Target: Lipocalin-like domain-containing protein from Flavobacteriaceae, possibly a single domain of it.

Target sequence: MKKPILFLALASMVAFTNCSKDDDDTDPIVGTWVSESSITPEGGETTTYKDIWIFEEDHTGAYTDTTNGQVNRETDFIWTKTDEGYEVDYAEEGVRNNETFTIGELLGETTLEKGGALIAMKE

Starting minibinder sequence: QIIINNTTIKLIIIAIRMILKKIKDGGDEEEIKKLIKLLERLLKYQKRQNEEVLRRAAEQAQQ

Folding the sequences together gives this model.
């Protein structure tokens, strides 16, 4: 008697909580991470550098490095979650060395970090 | 003179604004100390970012 009533109440709670967002199973690494820097010499023009990581749910991804929107280097990668963090294995040699990232938070912003260094912020 | 802008500078500006607001509003001294320590950490990150930008700019000048 009590178990069927409890089950129905739990099902009702789930229905109410599904009114807004539906997919919290997605790993927090999934998405686009950007590091942007620019340099402007005195009396000169601004040059903008971007590093872009796109992590996909299927454990694949892409890394791109640009200057003023022009692609310098790019490679696909695979990623694996381990106890140490997110291991990234780049497909193209000479573009970027394999590395392990962690996710952090600074002042409400979600950060991609390596060895205590800020690498990128989630877009 | 060279001007560098990067992701860390945005966070530094936010931290400074939060510190100034807390001081203006008579905020908790311990919370202000924590924000100052966070700002110090952000300044270290910014130094690393600046070094990387200068390295990339030097590489580009050789091409």
């Amino acid at each position: 008697m009590k178990k069927p009533i409890l089950f129905l109440a739990l099902a009702s709670m789930v229905a109410f909580t599904n009114c807004s967002k539906d997919d919290d199973d997605t790993d927090p690494i999934v998405g686009t991470w950007v590091s942007e820097s620019s340099i402007t010499p005195e009396g000169g023009e601004t040059t903008t550098y971007k590093d872009i990581w796109i992590f996909e749910e299927d454990h694949t991804g892409a890394y791109t490095d640009t200057t003023n929107g022009q692609v310098n280097r790019e490679t696909d990668f695979i990623w694996t979650k381990t106890d140490e963090g997110y291991e990234v294995d780049y497909a193209e040699e000479g573009v970027r060395n394999n590395e392990t990232f962690t996710i952090g938070e600074l002042l409400g912003e979600t950060t991609l970090e390596k060895g205590g260094a800020l690498i990128a912020m989630k877009e | 003179q060279i001007i560098i802008n990067n992701t860390t500078i945005k966070l530094i500006i936010i931290a400074i604004r939060m510190i100034l607001k807390k001081i203006k509003d008579g905020g908790d001294e311990e919370e202000i100390k924590k924000l100052i320590k966070l700002l110090e950490r952000l300044l270290k990150y910014q130094k690393r970012q600046n070094e990387e930008v200068l390295r990339r700019a030097a590489e580009q000048a050789q091409q």

All structures and outcomes described here are computed predictions, and none has been measured in an experiment.

## Candidate 1: I3T

Problem: Binder I3, in the N-terminal strand, forms a backbone hydrogen bond with target T40. What does I3T do?

Solution: Predicted binding is unchanged, and the starting design remains the parent sequence. Threonine keeps the bond to T40, probably because pairing between strands relies on main-chain atoms that both residues share.

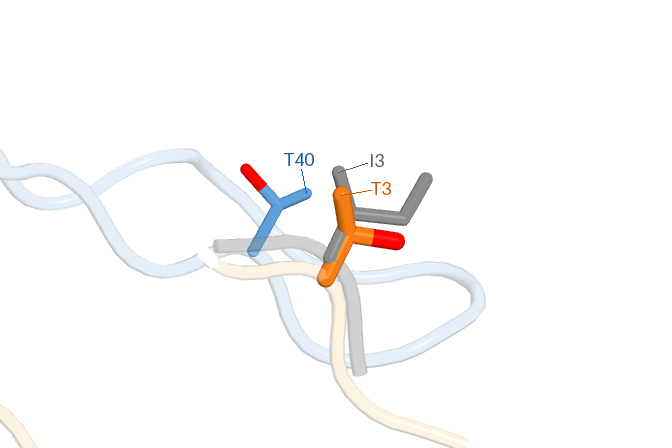
The I3T swap beside target T40, with the old side chain in gray, the new one in orange and the target residue in blue. Only one of the repeated predictions is pictured each time, with dashes for its possible hydrogen bonds; the text goes by what most predictions agree on, which may be fewer bonds.

## Candidate 2: N5H/Q49L

Problem: Binder N5 pairs with the backbone of target S38, while binder Q49, in helix 2, grazes target S35 and S37. How does N5H/Q49L fare?

Solution: It is predicted to bind about as well as the parent sequence and is not kept. Both positions retain their contacts. Binder K10 gains a salt bridge to target E109, with no evident net benefit.

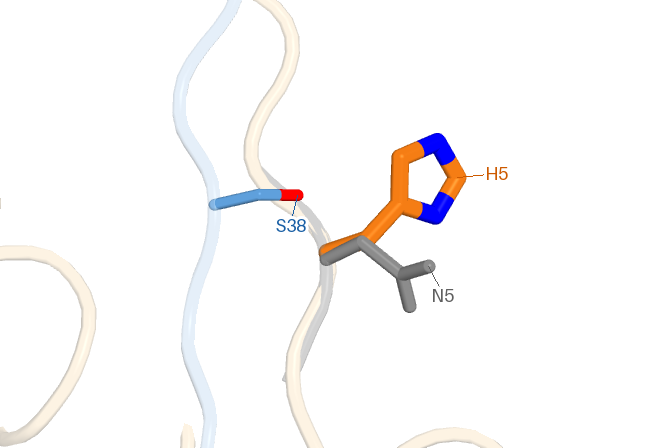
The N5H swap beside target S38.

## Candidate 3: V53T

Problem: Binder V53, in helix 2, rests against target S37 and I39. What happens when V53T replaces a methyl group with a hydroxyl?

Solution: Predicted binding is unchanged, so valine stays. Threonine hydrogen-bonds to target S37 and leans on Y49 instead of I39. The polar gain may simply offset the lost hydrophobic contact.

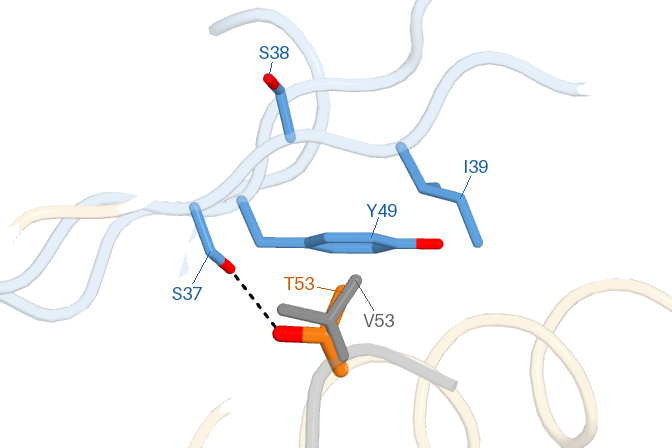
The V53T swap with target S37, S38, I39 and Y49.

## Candidate 4: I4L/L38F

Problem: In the binder, strand residue I4 touches target I39, and helix 2 residue L38 touches target L107. What follows from I4L/L38F?

Solution: The pair is predicted to weaken binding and is dropped. The binder cannot be placed reliably on the target, so there are no new contacts to interpret. Either altered branching or the bulkier ring could be responsible.

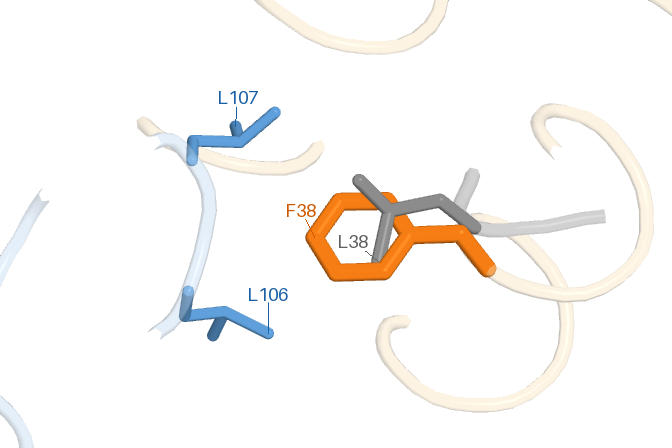
The L38F swap with target L106 and L107.

## Candidate 5: I3F/L42Y

Problem: Binder I3 pairs with target T40, and binder L42, in helix 2, brushes target L106 and L107. What is the effect of I3F/L42Y?

Solution: Predicted binding is reduced, and the parent sequence stands. The modelled complex is too uncertain to show where either aromatic ring goes, and this candidate alone cannot separate their effects.

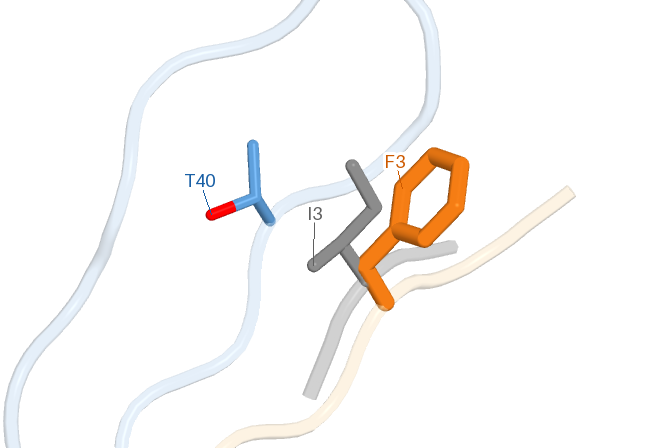
The I3F swap beside target T40.

## Candidate 6: I3F/R56K

Problem: Binder R56, in helix 2, lies against target Y49 and forms salt bridges with target D51 and D65. Binder I3 pairs with target T40. How does I3F/R56K compare?

Solution: Predicted binding is unchanged, and neither swap is kept. F3 preserves the backbone bond, and K56 holds target Y49 and D51 but not D65. Binder I4 also loses contact with target I39. Since phenylalanine is tolerated here, L42Y becomes the likelier cause of the previous result.

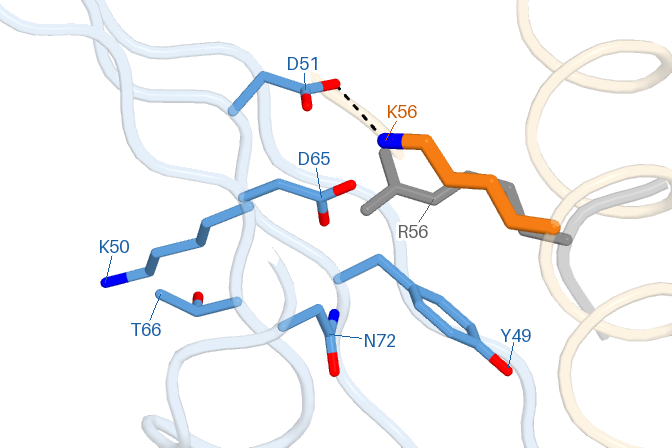
The R56K swap with nearby target residues, including Y49, D51 and D65.

## Candidate 7: Y45W/Q49L

Problem: Binder Y45, in helix 2, sits against target L106, G116, A117 and L118, while binder Q49 skims target S35 and S37. What does Y45W/Q49L do?

Solution: It is predicted to strengthen binding and becomes the parent sequence. W45 hydrogen-bonds to the backbone of target L118 and lies along L118, I119, A120 and M121. L49 stays only lightly engaged. Binder L42 gains contact with target L106, while binder I14 loses target L107. The indole plausibly suits this strand by combining a broad hydrophobic face with a hydrogen-bond donor, though the pair does not isolate either swap.

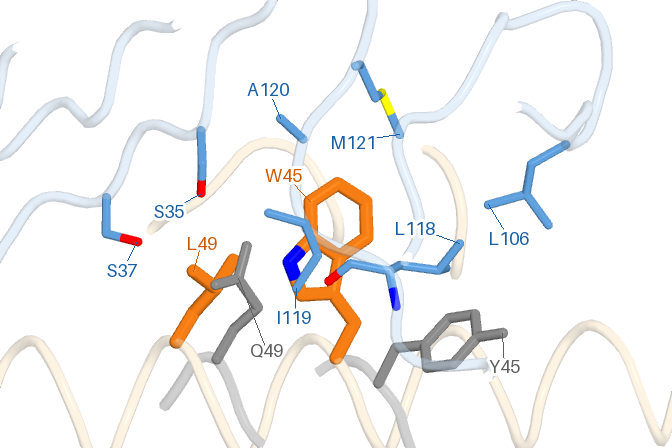
The Y45W/Q49L swaps with target S35, S37, L106 and L118 through M121.

## Candidate 8: I3V/R48P

Problem: Binder I3 pairs with target T40, and binder R48, in helix 2, now hydrogen-bonds to the backbone of target L118. What comes of I3V/R48P?

Solution: This candidate is predicted to bind far worse and is discarded. P48 makes no lasting target contact, and V3 touches target I39. The strand pairing slips by a residue: binder I2 and I4 now pair with target T40 and S38, and binder Q1 loses target E42. Proline lacks a backbone NH and may disrupt the helix, but its effect is not separated from that of I3V.

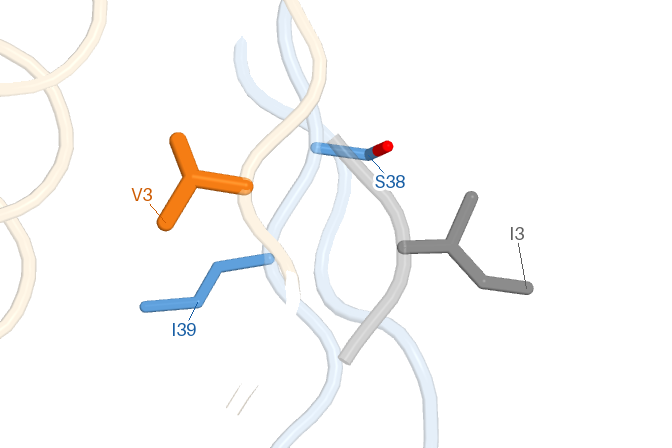
The I3V swap with target S38 and I39, with the old binder laid onto the new pose.

## Candidate 9: V53I

Problem: Binder V53 now nestles among target S37, I39 and Y49. How does the extra carbon of V53I affect the design?

Solution: Predicted binding is reduced, so valine is retained. Isoleucine touches the same residues, while binder Q1 loses its packing against target E42. The contacts give no clear explanation, but the neutral result for valine-sized threonine suggests that room here is limited.

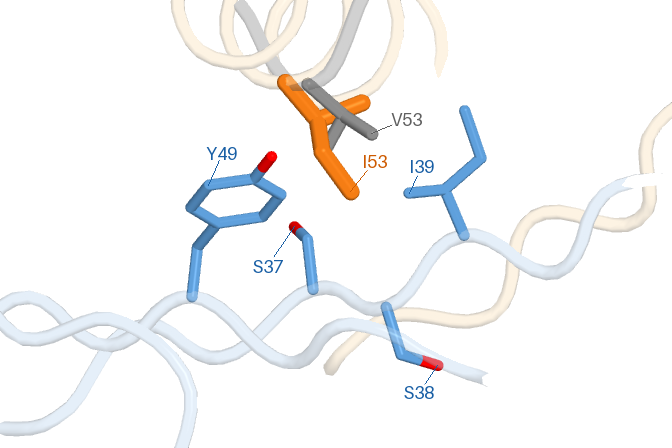
The V53I swap with target S37, S38, I39 and Y49.

## Candidate 10: L49Q

Problem: Binder L49 makes only glancing contact with target S35 and S37. What happens when L49Q restores the starting residue?

Solution: The swap is predicted to weaken binding, and leucine stays. Q49 just reaches target S35. Binder R41 loses a salt bridge to target E113, and binder L42 loses target L106, although binder I14, W45 and R56 gain target L107, G116 and D65, respectively. Leucine therefore appears to help when W45 is present, perhaps by influencing how helix 2 settles.

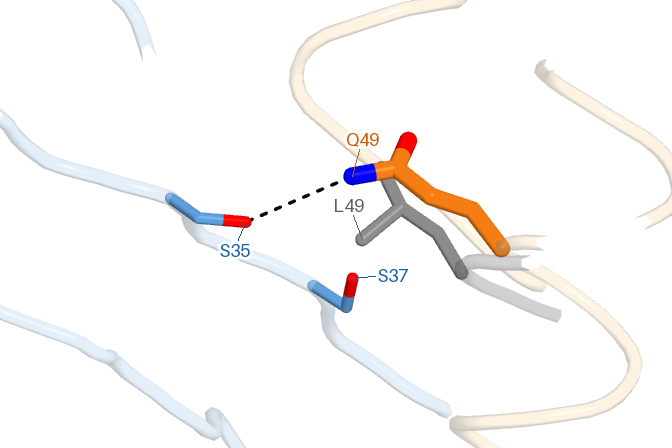
The L49Q swap with target S35 and S37.

## Candidate 11: W45Y/L54F

Problem: Binder W45 covers target L118 through M121 and bonds to the L118 backbone. Farther along helix 2, binder L54 grazes target I39. How does W45Y/L54F fare?

Solution: Predicted binding is greatly reduced, and both swaps are dropped. Y45 hydrogen-bonds to target S35 and the backbones of L118 and I119, but no longer covers A120 or M121. F54 remains peripheral. The lost packing may outweigh the added hydrogen bonds, although L54F could also contribute.

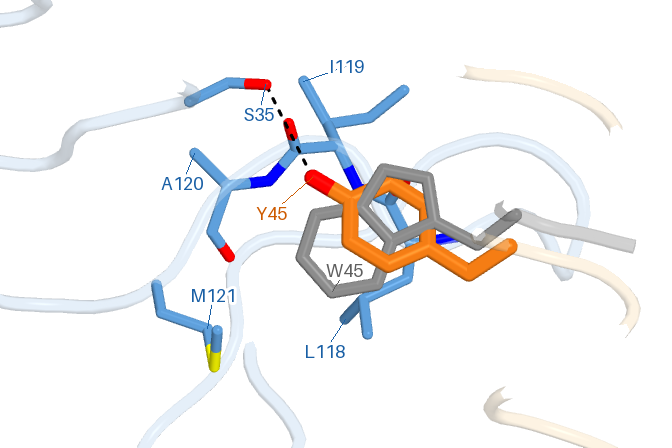
The W45Y swap with target S35 and L118 through M121.

## Candidate 12: L49Y

Problem: Binder L49 sits at the edge of target S35 and S37. What does the larger, more polar side chain of L49Y do?

Solution: The candidate is predicted to bind worse and is not kept. Y49 hydrogen-bonds to target S35 and the backbones of L118 and I119. As with glutamine here, binder L42 loses target L106, while binder I14 and W45 gain target L107 and G116. This shared pattern suggests a shift in helix seating that the new bonds do not repay.

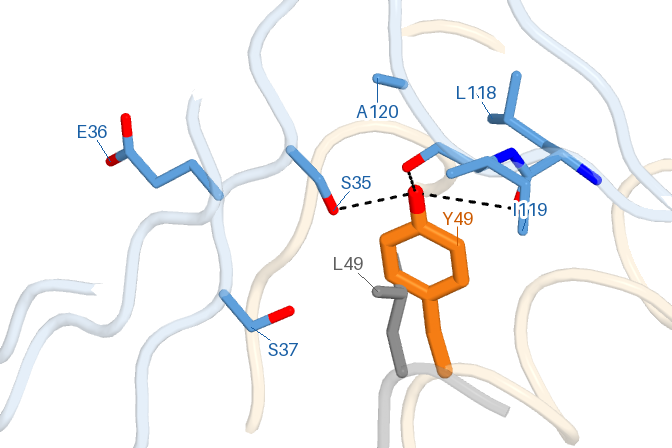
The L49Y swap with nearby target residues, including S35, L118 and I119.

## Candidate 13: I3Y/N5H

Problem: Binder I3 and N5 pair with the backbones of target T40 and S38. What is the effect of I3Y/N5H?

Solution: Predicted binding is unchanged, leaving the parent sequence in place. Both backbone bonds persist, and Y3 adds contact with target E42. The pairing seems able to accommodate quite different side chains at these positions.

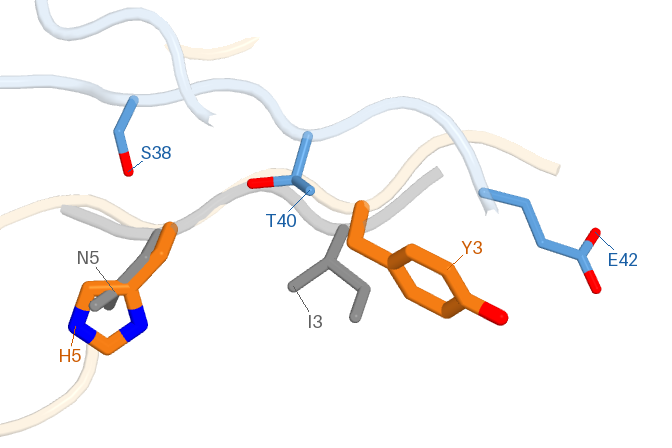
The I3Y/N5H swaps with target S38, T40 and E42.

## Candidate 14: I3T

Problem: Binder I3 still pairs with target T40. What does I3T do in a parent sequence carrying W45 and L49?

Solution: Predicted binding is improved, and T3 joins the parent sequence. It makes the same backbone bond, so the contacts explain neither the gain nor why this swap is neutral in the starting design. Threonine favors strands and tolerates solvent better than isoleucine, but any benefit seems to depend on the rest of the binder.

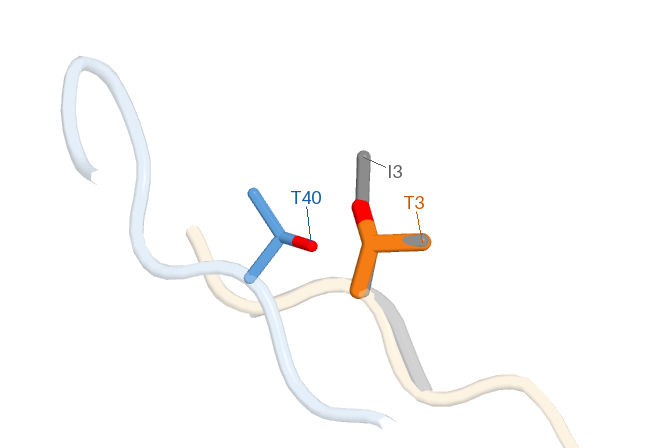
The I3T swap next to target T40.

## Candidate 15: I14K/L38I

Problem: In the current parent sequence, binder I14, in helix 1, touches target L107, and binder L38 touches target L106 and L107. How does I14K/L38I compare?

Solution: It is predicted to bind better, and both swaps are carried forward. K14 still lies against target L107 and adds a hydrogen bond to its backbone, while I38 keeps both leucine contacts. Lysine may suit this loop because its hydrocarbon stem can pack while its amine reaches a carbonyl. Neither swap is tested alone, so the credit belongs to the pair.

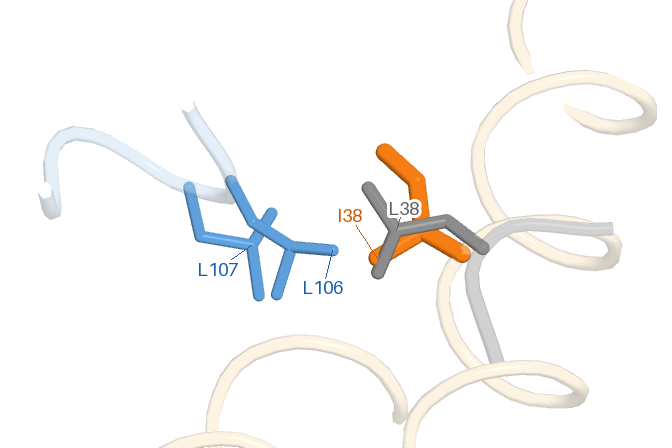
The L38I swap with target L106 and L107.

## Candidate 16: W45Y/A57V

Problem: Binder W45 spans target L118 through M121, and binder A57, in helix 2, lightly meets target I39 and Y49. What follows from W45Y/A57V?

Solution: The pair is predicted to weaken binding sharply and is rejected. V57 settles against target I39 and Y49. Y45 touches target L118 and I119 and bonds to the I119 backbone, but gives up A120 and M121. Binder R41 loses target G116 and L118, and binder T7 loses a hydrogen bond to target E36. The resemblance to candidate 11 points toward W45Y.

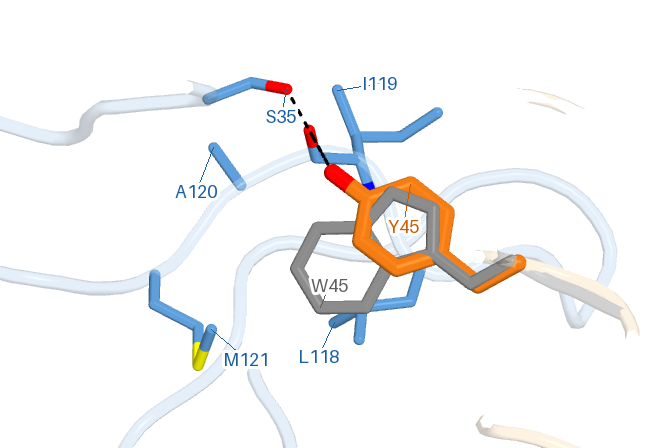
The W45Y swap beside target S35, L118, I119, A120 and M121.

## Candidate 17: W45Y

Problem: Binder W45 bonds to the backbone of target L118 and rests along L118 through M121. What does W45Y do by itself?

Solution: Predicted binding is greatly reduced, so tryptophan stays. Y45 hydrogen-bonds to target S35 and the I119 backbone and touches L118 and I119, but again leaves A120 and M121. Binder R41 also loses its packing with target L118. This isolates position 45 and suggests that tyrosine's polar contacts cannot replace the reach of the larger indole.

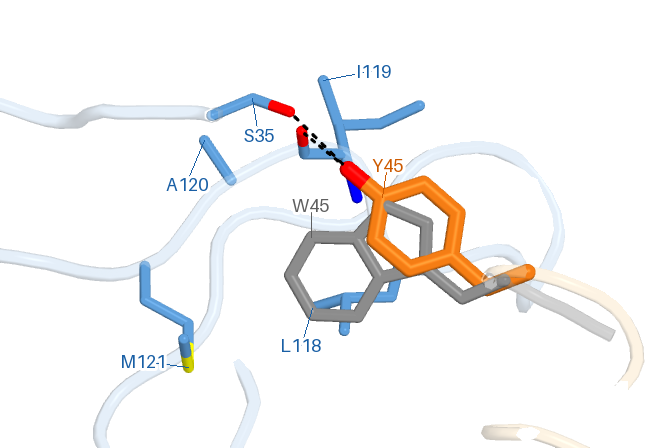
The W45Y swap with target S35 and the stretch from L118 to M121.

## The resulting design

The best design is candidate 15, which carries I3T/I14K/L38I/Y45W/Q49L. It is predicted to bind far better than the starting design, and its interface is modelled with confidence.

Final sequence: QITINNTTIKLIIKAIRMILKKIKDGGDEEEIKKLIKILERLLKWQKRLNEEVLRRAAEQAQQ

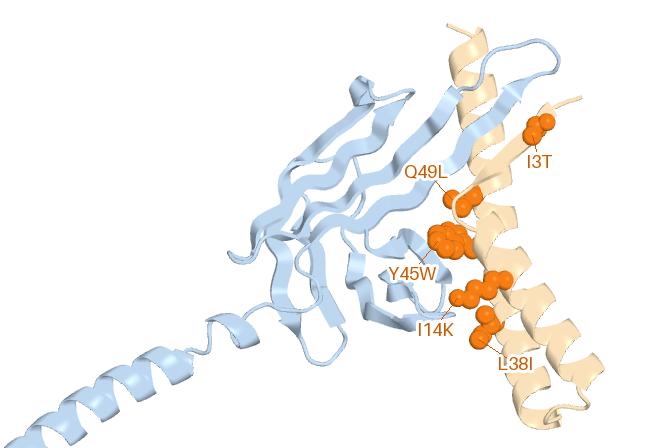
The whole final complex, with the target in pale blue, the binder in pale orange and the side chains that differ from the start as orange spheres.

## What does this target want from a binder?

The predictions most clearly favor tryptophan at binder position 45, lying along target L118 through M121 and bonding to the L118 backbone. Alongside it, they prefer leucine at position 49 to glutamine or tyrosine, even though leucine makes little direct contact.

They also favor a binder strand whose backbone pairs through positions 1, 3, 5 and 7 with target E42, T40, S38 and E36. Positions 3 and 5 tolerate varied side chains, with threonine preferred at 3 once W45 and L49 are present.

Around target L106 and L107, the favored design supplies hydrophobic L11, M18, I38 and L42, plus K14, whose predicted benefit is seen only together with I38. Binder position 53 appears to suit a compact residue such as valine, near target S37, I39 and Y49. Binder R41 and R56 offer positive charges to target E113 and D51.

The predictions argue against tyrosine at 45 and isoleucine at 53. Proline at 48, tyrosine at 42 and I4L/L38F are also suspect, though that evidence comes from paired swaps. Extra hydrogen bonds alone are a poor guide here, since several candidates gain them while losing hydrophobic contact and are predicted to bind no better, or worse.